# Tuning a nanobody against a bAvd-like protein

The target was a bAvd-like domain-containing protein from the Patescibacteria group.

Target sequence: MSITRKLVQTYKLWHEFLAKFPKHSKHTLGTKIDLLFLETIEFIVGANYTDKIEKIISLKRASVKLDLLKFFLQISWEVKSLDNKKYISLSEKLNEIGRMLGGWIKSIK

Starting nanobody, numbered sequentially along the chain: QLQLVESGGGLVQAGGSMRLSCAASRNIVNYLVGWHRQAPGKQRELVAKILFGATEYADSVKGRFTISRDNTKNTVYLQMNSLKVEDTAVYYCAADSWWSGERYWGQGTQVTVSS

In silico complex, binder last:
Amino acid sequence: MSITRKLVQTYKLWHEFLAKFPKHSKHTLGTKIDLLFLETIEFIVGANYTDKIEKIISLKRASVKLDLLKFFLQISWEVKSLDNKKYISLSEKLNEIGRMLGGWIKSIK
Amino acid sequence: QLQLVESGGGLVQAGGSMRLSCAASRNIVNYLVGWHRQAPGKQRELVAKILFGATEYADSVKGRFTISRDNTKNTVYLQMNSLKVEDTAVYYCAADSWWSGERYWGQGTQVTVSS
Repeated sequence: MSITRKLVQTYKLWHEFLAKFPKHSKHTLGTKIDLLFLETIEFIVGANYTDKIEKIISLKRASVKLDLLKFFLQISWEVKSLDNKKYISLSEKLNEIGRMLGGWIKSIK
Repeated sequence: QLQLVESGGGLVQAGGSMRLSCAASRNIVNYLVGWHRQAPGKQRELVAKILFGATEYADSVKGRFTISRDNTKNTVYLQMNSLKVEDTAVYYCAADSWWSGERYWGQGTQVTVSS
């Protein structure tokens, strides 16, 4: 399965969790996480349409967004907007995507 | 680059207790760490996971096993209580790197539960 398909599947899972996000966090933390997911997808999809130099730049930007996403998921768990199961599930899937992203960046060299 | 070493396995009677340790060669405070087990002739299965203070368990071990960590010792533990013969397996720890997501495995420690 491609990195794009795995990331979209993870976003769909997150989107289900967002629907039940606590009101006090939904339009701040929830919105920020949602934006980070979409930006990560944008950079990964965009990398398929660029030359070698721009591809590496786009993939490294996706990597930064992915790291920020992991941080905001941790914060969401700390403030009890995500339970243990949701937090661990999303984090595990993002780790898998991170492995695929790292492998893609290495392959361009 | 990360080395994981499991310890604490051995022989124990059913109903007994045992604690496994997974010692890491460097800080793993932000790693997703899991205990897995593989009985002879069976597929490796997840037992428990920990990420910071968040924990999850397989249904078969809920209420009997507790995963925990000591970040000052770079060590993750599995406390196993009320052990059953079915818990007999080689136990492995795995840790996912925060930045790359790369997974590292230990060599395993044997747990044998006798009736």

All structures and binding effects here were computed, and confirming them would take experiments.

## Round 1: S100->N

S100, in the binder's CDR3 loop, made a backbone-to-backbone hydrogen bond with target R99. Changing it to asparagine was expected to enhance affinity, and this variant became the baseline for further mutations. N100 kept the bond, while binder W99 stopped packing against target D67. These contacts did not explain the gain.

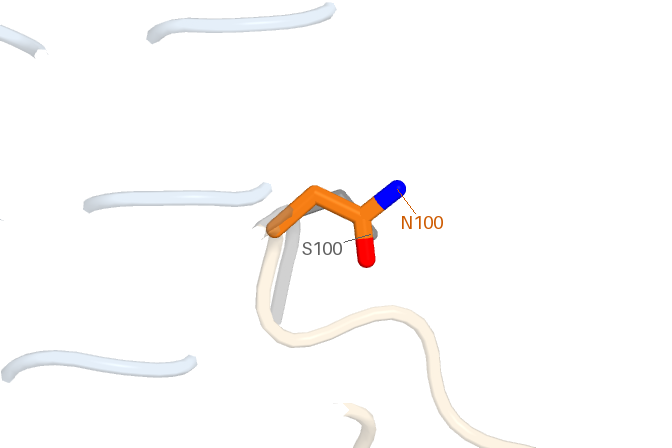
S100->N, with the old side chain gray and the new one orange; target residues, blue in these close-ups, are too distant to appear here. In every panel, a dashed line is a polar contact in that particular model; the text goes by what most predictions agree on, which may be fewer bonds.

## Round 2: G101->N

The next binder residue, G101, hydrogen-bonded to target R99 through its backbone. Asparagine was expected to reduce affinity sharply and was dropped. It rested against target G98 and R99, but three binder-to-target links disappeared: the D96–N95 and N100–R99 hydrogen bonds and the R103–E92 salt bridge. Making room for a side chain probably shifted the loop.

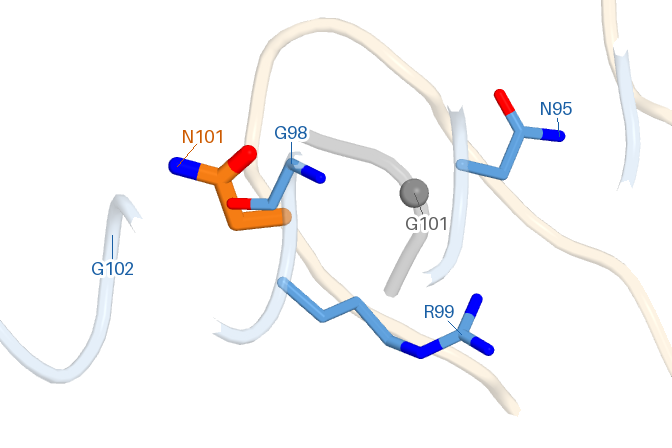
G101->N beside target N95, G98, R99 and G102.

## Round 3: D96->E

Binder D96, also in CDR3, lay against target N95, hydrogen-bonded to it and formed a salt bridge with target R99. The expected effect of glutamate was reduced affinity, so D96 stayed. E96 kept all those contacts, but the binder lost N100's backbone bond and R103's salt bridge. The extra methylene may have nudged the rest of the loop out of position.

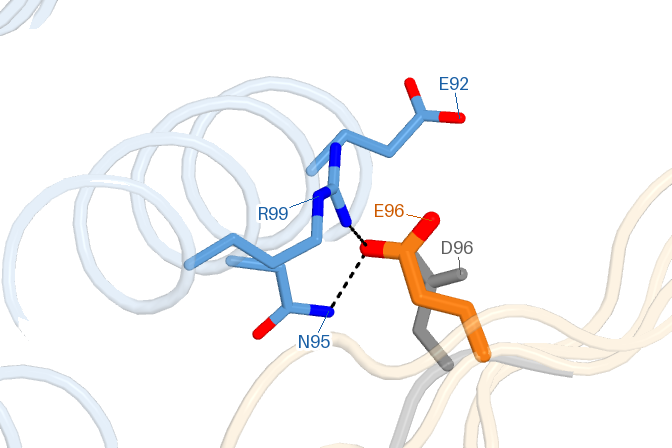
D96->E with target E92, N95 and R99.

## Round 4: L32->F

In the binder's CDR1, L32 leaned on target E92. Phenylalanine was expected to reduce affinity greatly, and the baseline held. The ring reached target I88 and S91 as well as E92, yet the same CDR3 links broke as in round 2. Its bulk probably altered how the nanobody sat, adding local contact at a cost elsewhere.

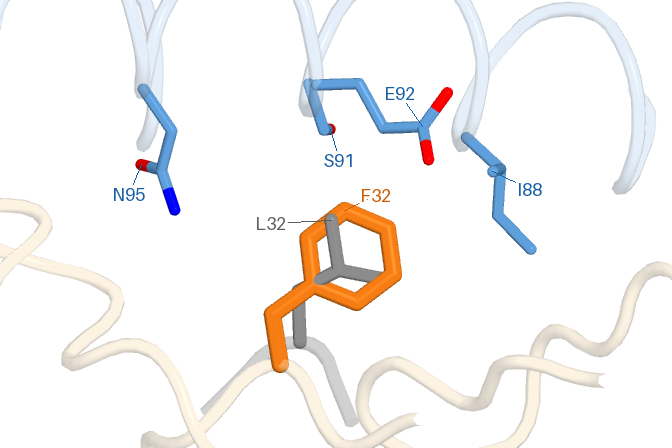
L32->F among target I88, S91, E92 and N95.

## Round 5: N100->L

Binder N100 held the backbone hydrogen bond to target R99. With leucine there, affinity was expected to fall, so asparagine remained. L100 traded the bond for packing against target S63, G98 and L101, and binder W99 regained its contact with target D67. However, the binder also lost D96's hydrogen bond and R103's salt bridge. The new packing apparently did not repay the lost polar contacts.

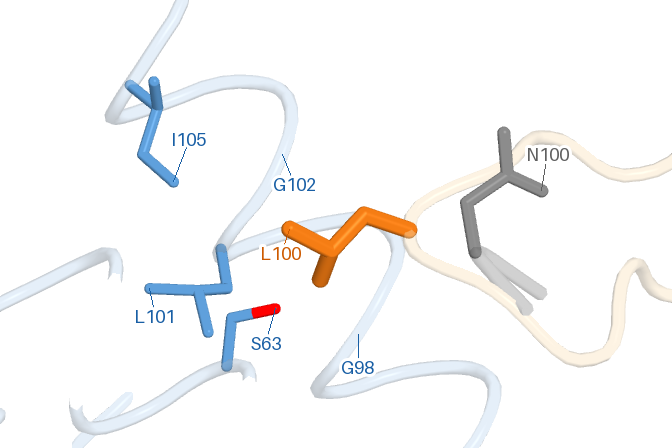
N100->L near target S63, G98, L101, G102 and I105.

## Round 6: G53->I

G53, in the binder's CDR2, only grazed target W77. Isoleucine was expected to reduce affinity and was set aside. It did settle against W77, but binder A54 lost contact with target Y87, and the R103 salt bridge opened. A branched side chain may have unseated a loop that relied on glycine's flexibility.

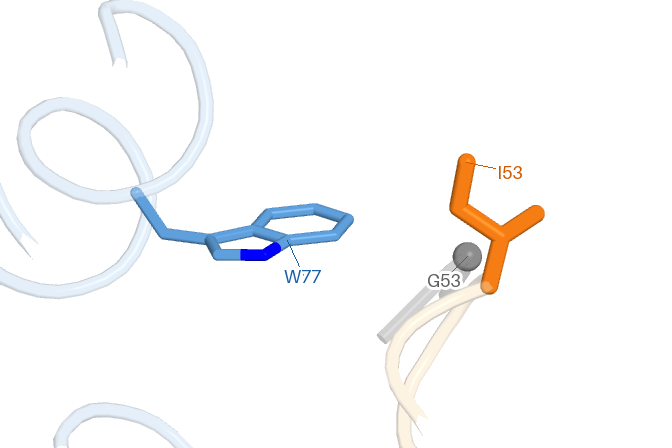
G53->I next to target W77.

## Round 7: L51->F

Binder L51, another CDR2 residue, sat against the ring of target Y87. A large reduction in affinity was expected from phenylalanine, so leucine stayed. The variant could not be placed reliably on the target, leaving its contacts unknown. Since both residues are hydrophobic, size or shape was the likelier problem.

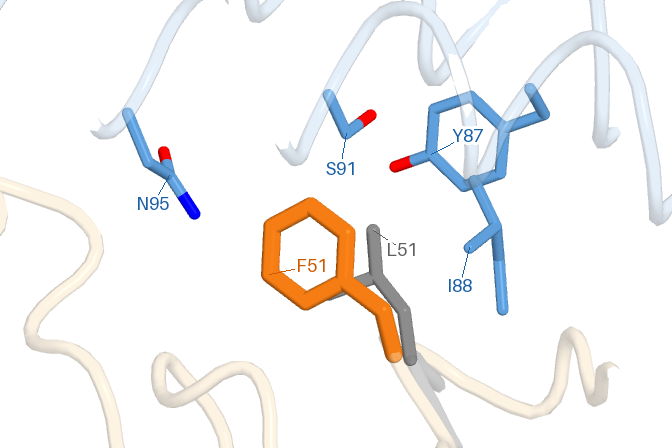
L51->F with target Y87, I88, S91 and N95.

## Round 8: D96->S

This mutation removed the binder carboxylate that engaged target N95 and R99. It was expected to reduce affinity severely and was discarded. No trustworthy binding arrangement emerged, though a short, neutral serine could not have kept the salt bridge. Together with round 3, this suggested that both aspartate's charge and its length mattered.

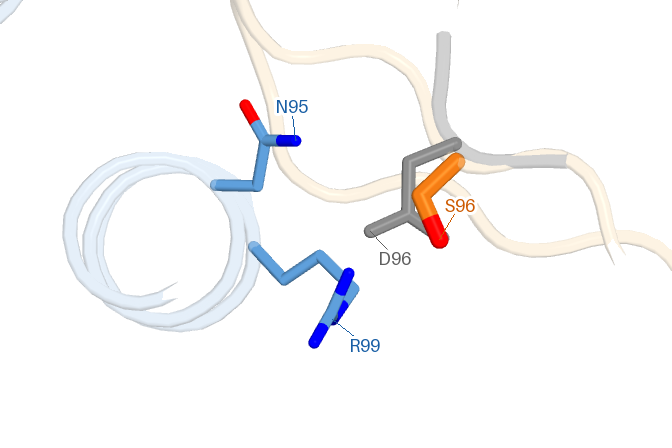
D96->S laid onto the baseline's pose, with target N95 and R99.

## Round 9: K49->A

In CDR2, binder K49 touched target I88 and formed a salt bridge with target E92. Alanine was expected to leave affinity about unchanged, and the baseline kept lysine. A49 scarcely reached I88. Elsewhere, binder L32 gained contact with target S91, while binder R103 exchanged its salt bridge for packing against target R99. Charge pairing with E92 seemed dispensable, or else the new contacts compensated.

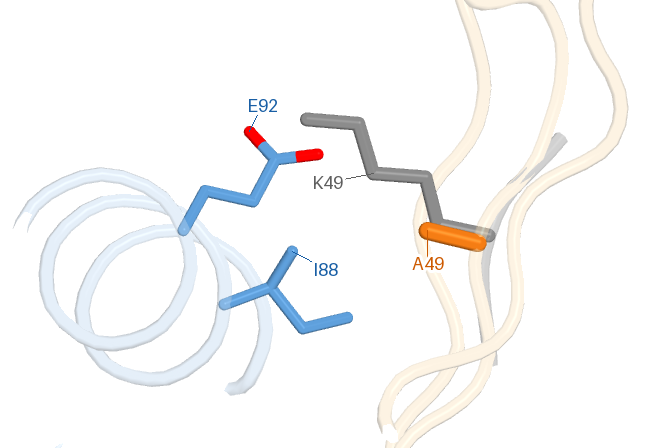
K49->A beside target I88 and E92.

## Round 10: W99->D

Binder W99, in CDR3, made only glancing contact with target D67 and K70. Aspartate was expected to reduce affinity steeply and was not kept. The modelled complex was too uncertain to interpret, but a negative charge placed near target D67 could plausibly have been repelled.

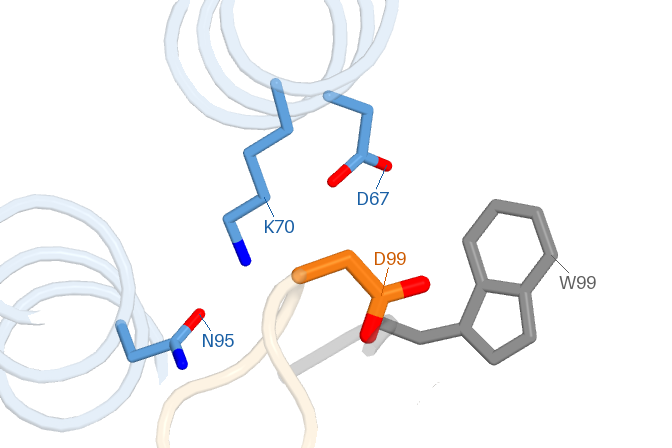
W99->D superimposed on the baseline's pose, with target D67, K70 and N95.

## Round 11: E56->S

E56, in the binder's CDR2, lay along target K85 and I88. Shortening it to serine was expected to reduce affinity, so glutamate remained. S56 still touched I88 but no longer reached K85. The loss probably reflected that missing contact, and perhaps the missing attraction between acid and lysine.

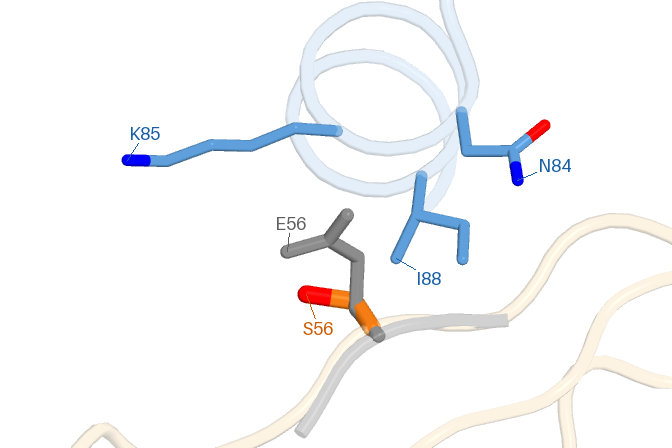
E56->S with target N84, K85 and I88.

## Round 12: W98->L

Binder W98, in CDR3, pressed against target K70 and hydrogen-bonded to it through the backbone. Affinity was expected to drop greatly with leucine, and the baseline stood. No dependable pose was found. Leucine has the same backbone groups, so the broad indole ring may have supplied important packing or held the loop in shape.

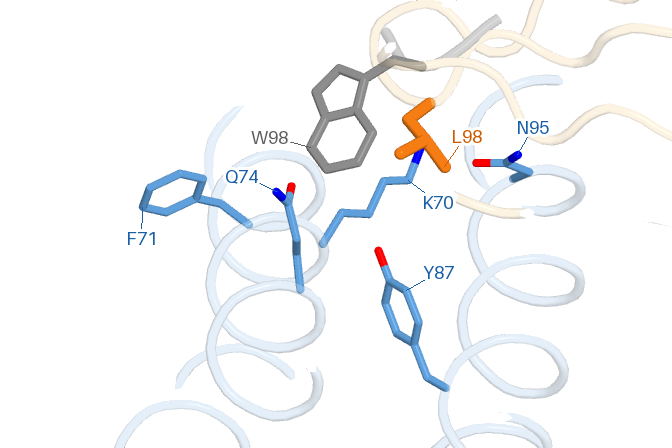
W98->L among target K70, F71, Q74, Y87 and N95.

## Round 13: A54->R

Binder A54, in CDR2, nestled among target W77, N84, Y87 and I88. Arginine was expected to reduce affinity drastically and was rejected. Where this variant would sit was unclear. Most likely, a long, charged side chain could not fit a largely hydrophobic niche that had held just a methyl group.

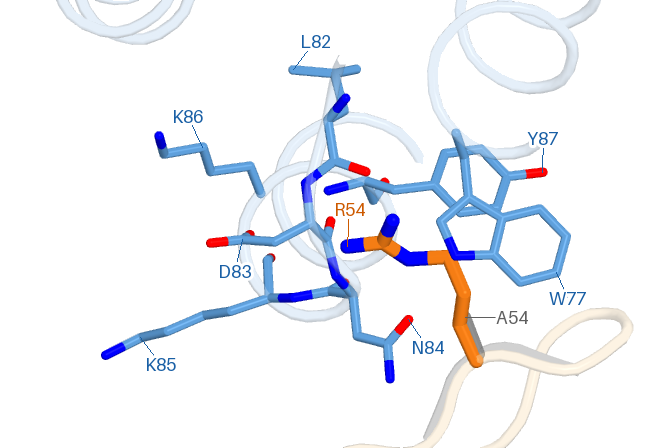
A54->R laid onto the baseline's pose, with target W77 and L82 through Y87.

## Round 14: K49->H

Binder K49 still contacted target I88 and paired with the charge of target E92. Histidine was expected to enhance affinity, and it joined N100 in the baseline. H49 packed against both residues without a salt bridge, and binder R103 also lost its bridge to E92. Since alanine had made little difference, the benefit plausibly came from the compact ring's fit more than from removing lysine.

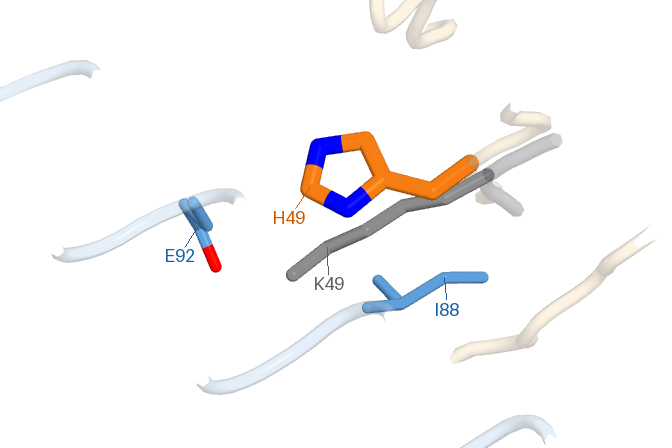
K49->H beside target I88 and E92.

## Round 15: E56->R

This mutation reversed the charge of binder E56, which rested on target K85 and I88. It was expected to reduce affinity heavily, so the baseline was unchanged. No reliable complex was available to inspect, but repulsion from K85 would fit the predicted order at this position: acidic ahead of neutral, and basic last.

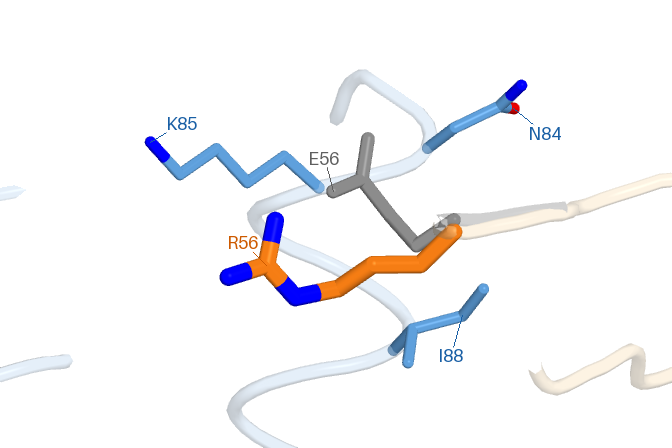
E56->R superimposed on the baseline's pose, with target N84, K85 and I88.

## Round 16: W99->R

Binder W99 was still just brushing target D67 and K70. The expected effect of arginine was enhanced affinity, and the mutation was carried forward. The binder's new R99 formed a salt bridge with target D67. Given aspartate's poor showing in round 10, complementary charge was the likely reason.

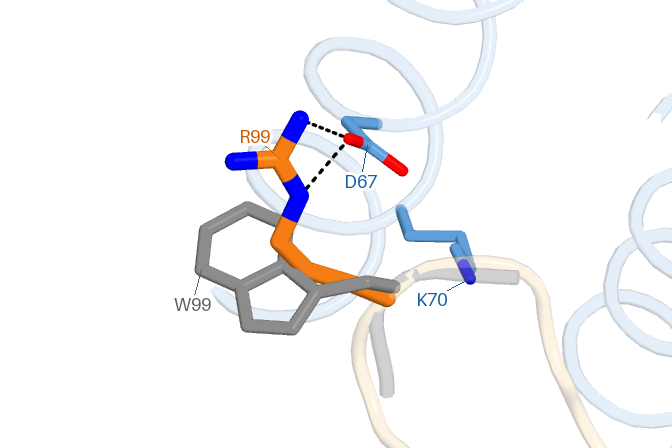
W99->R with target D67 and K70.

## Round 17: A54->H

Histidine replaced binder A54 in its niche among target W77, N84, Y87 and I88. This was expected to reduce affinity greatly, and alanine stayed. The variant's position on the target was unresolved. Histidine is mostly neutral yet fared as poorly as arginine, which pointed to bulk as their shared problem.

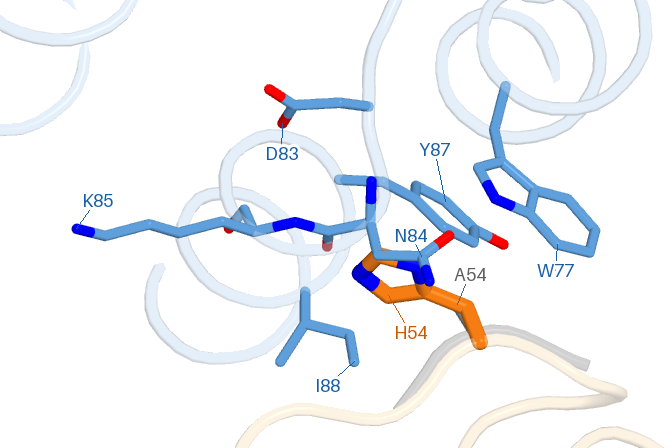
A54->H laid onto the baseline's pose, with target W77, D83, N84, K85, Y87 and I88.

## The resulting design

The best design carried K49->H + W99->R + S100->N. Together, these mutations were expected to enhance affinity greatly over the starting nanobody, and the interface was predicted with confidence.

Final sequence: QLQLVESGGGLVQAGGSMRLSCAASRNIVNYLVGWHRQAPGKQRELVAHILFGATEYADSVKGRFTISRDNTKNTVYLQMNSLKVEDTAVYYCAADSWRNGERYWGQGTQVTVSS

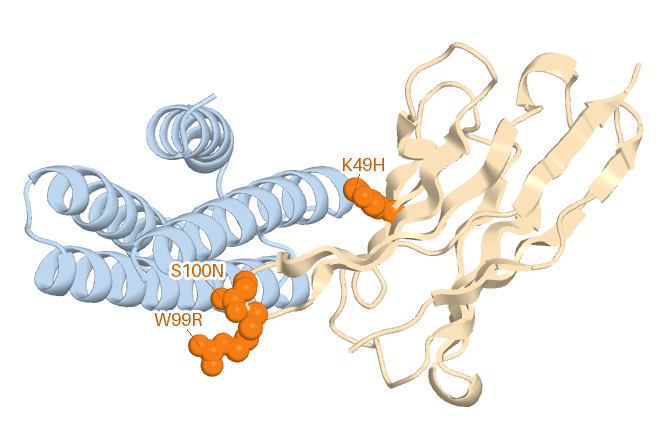
The final complex, with the target pale blue, the binder pale orange and the side chains changed from the start as orange spheres.

## What this target wants from a binder

The predictions favored a close fit against the target's helices around W77, Y87 and I88. On the binder, that meant small residues at G53 and A54, and leucine over phenylalanine at L32 and L51. Binder F52 also packed here, against target Q74 and W77, but was never varied. At binder position 49, a histidine resting on target I88 and E92 was preferred to a salt-bridging lysine.

Elsewhere, they favored complementary charges: a short acid at binder 96 for target N95 and R99, glutamate at binder 56 beside target K85, and arginine at binder 99 facing target D67. CDR3 did best with W98 against target K70, and with N100 and G101 making backbone hydrogen bonds to target R99.

The predictions argued against adding bulk at snug positions, placing like charges next to target D67 or K85, and gaining packing at the expense of CDR3's hydrogen bonds. Salt bridges to target E92 appeared expendable, since the best design had none.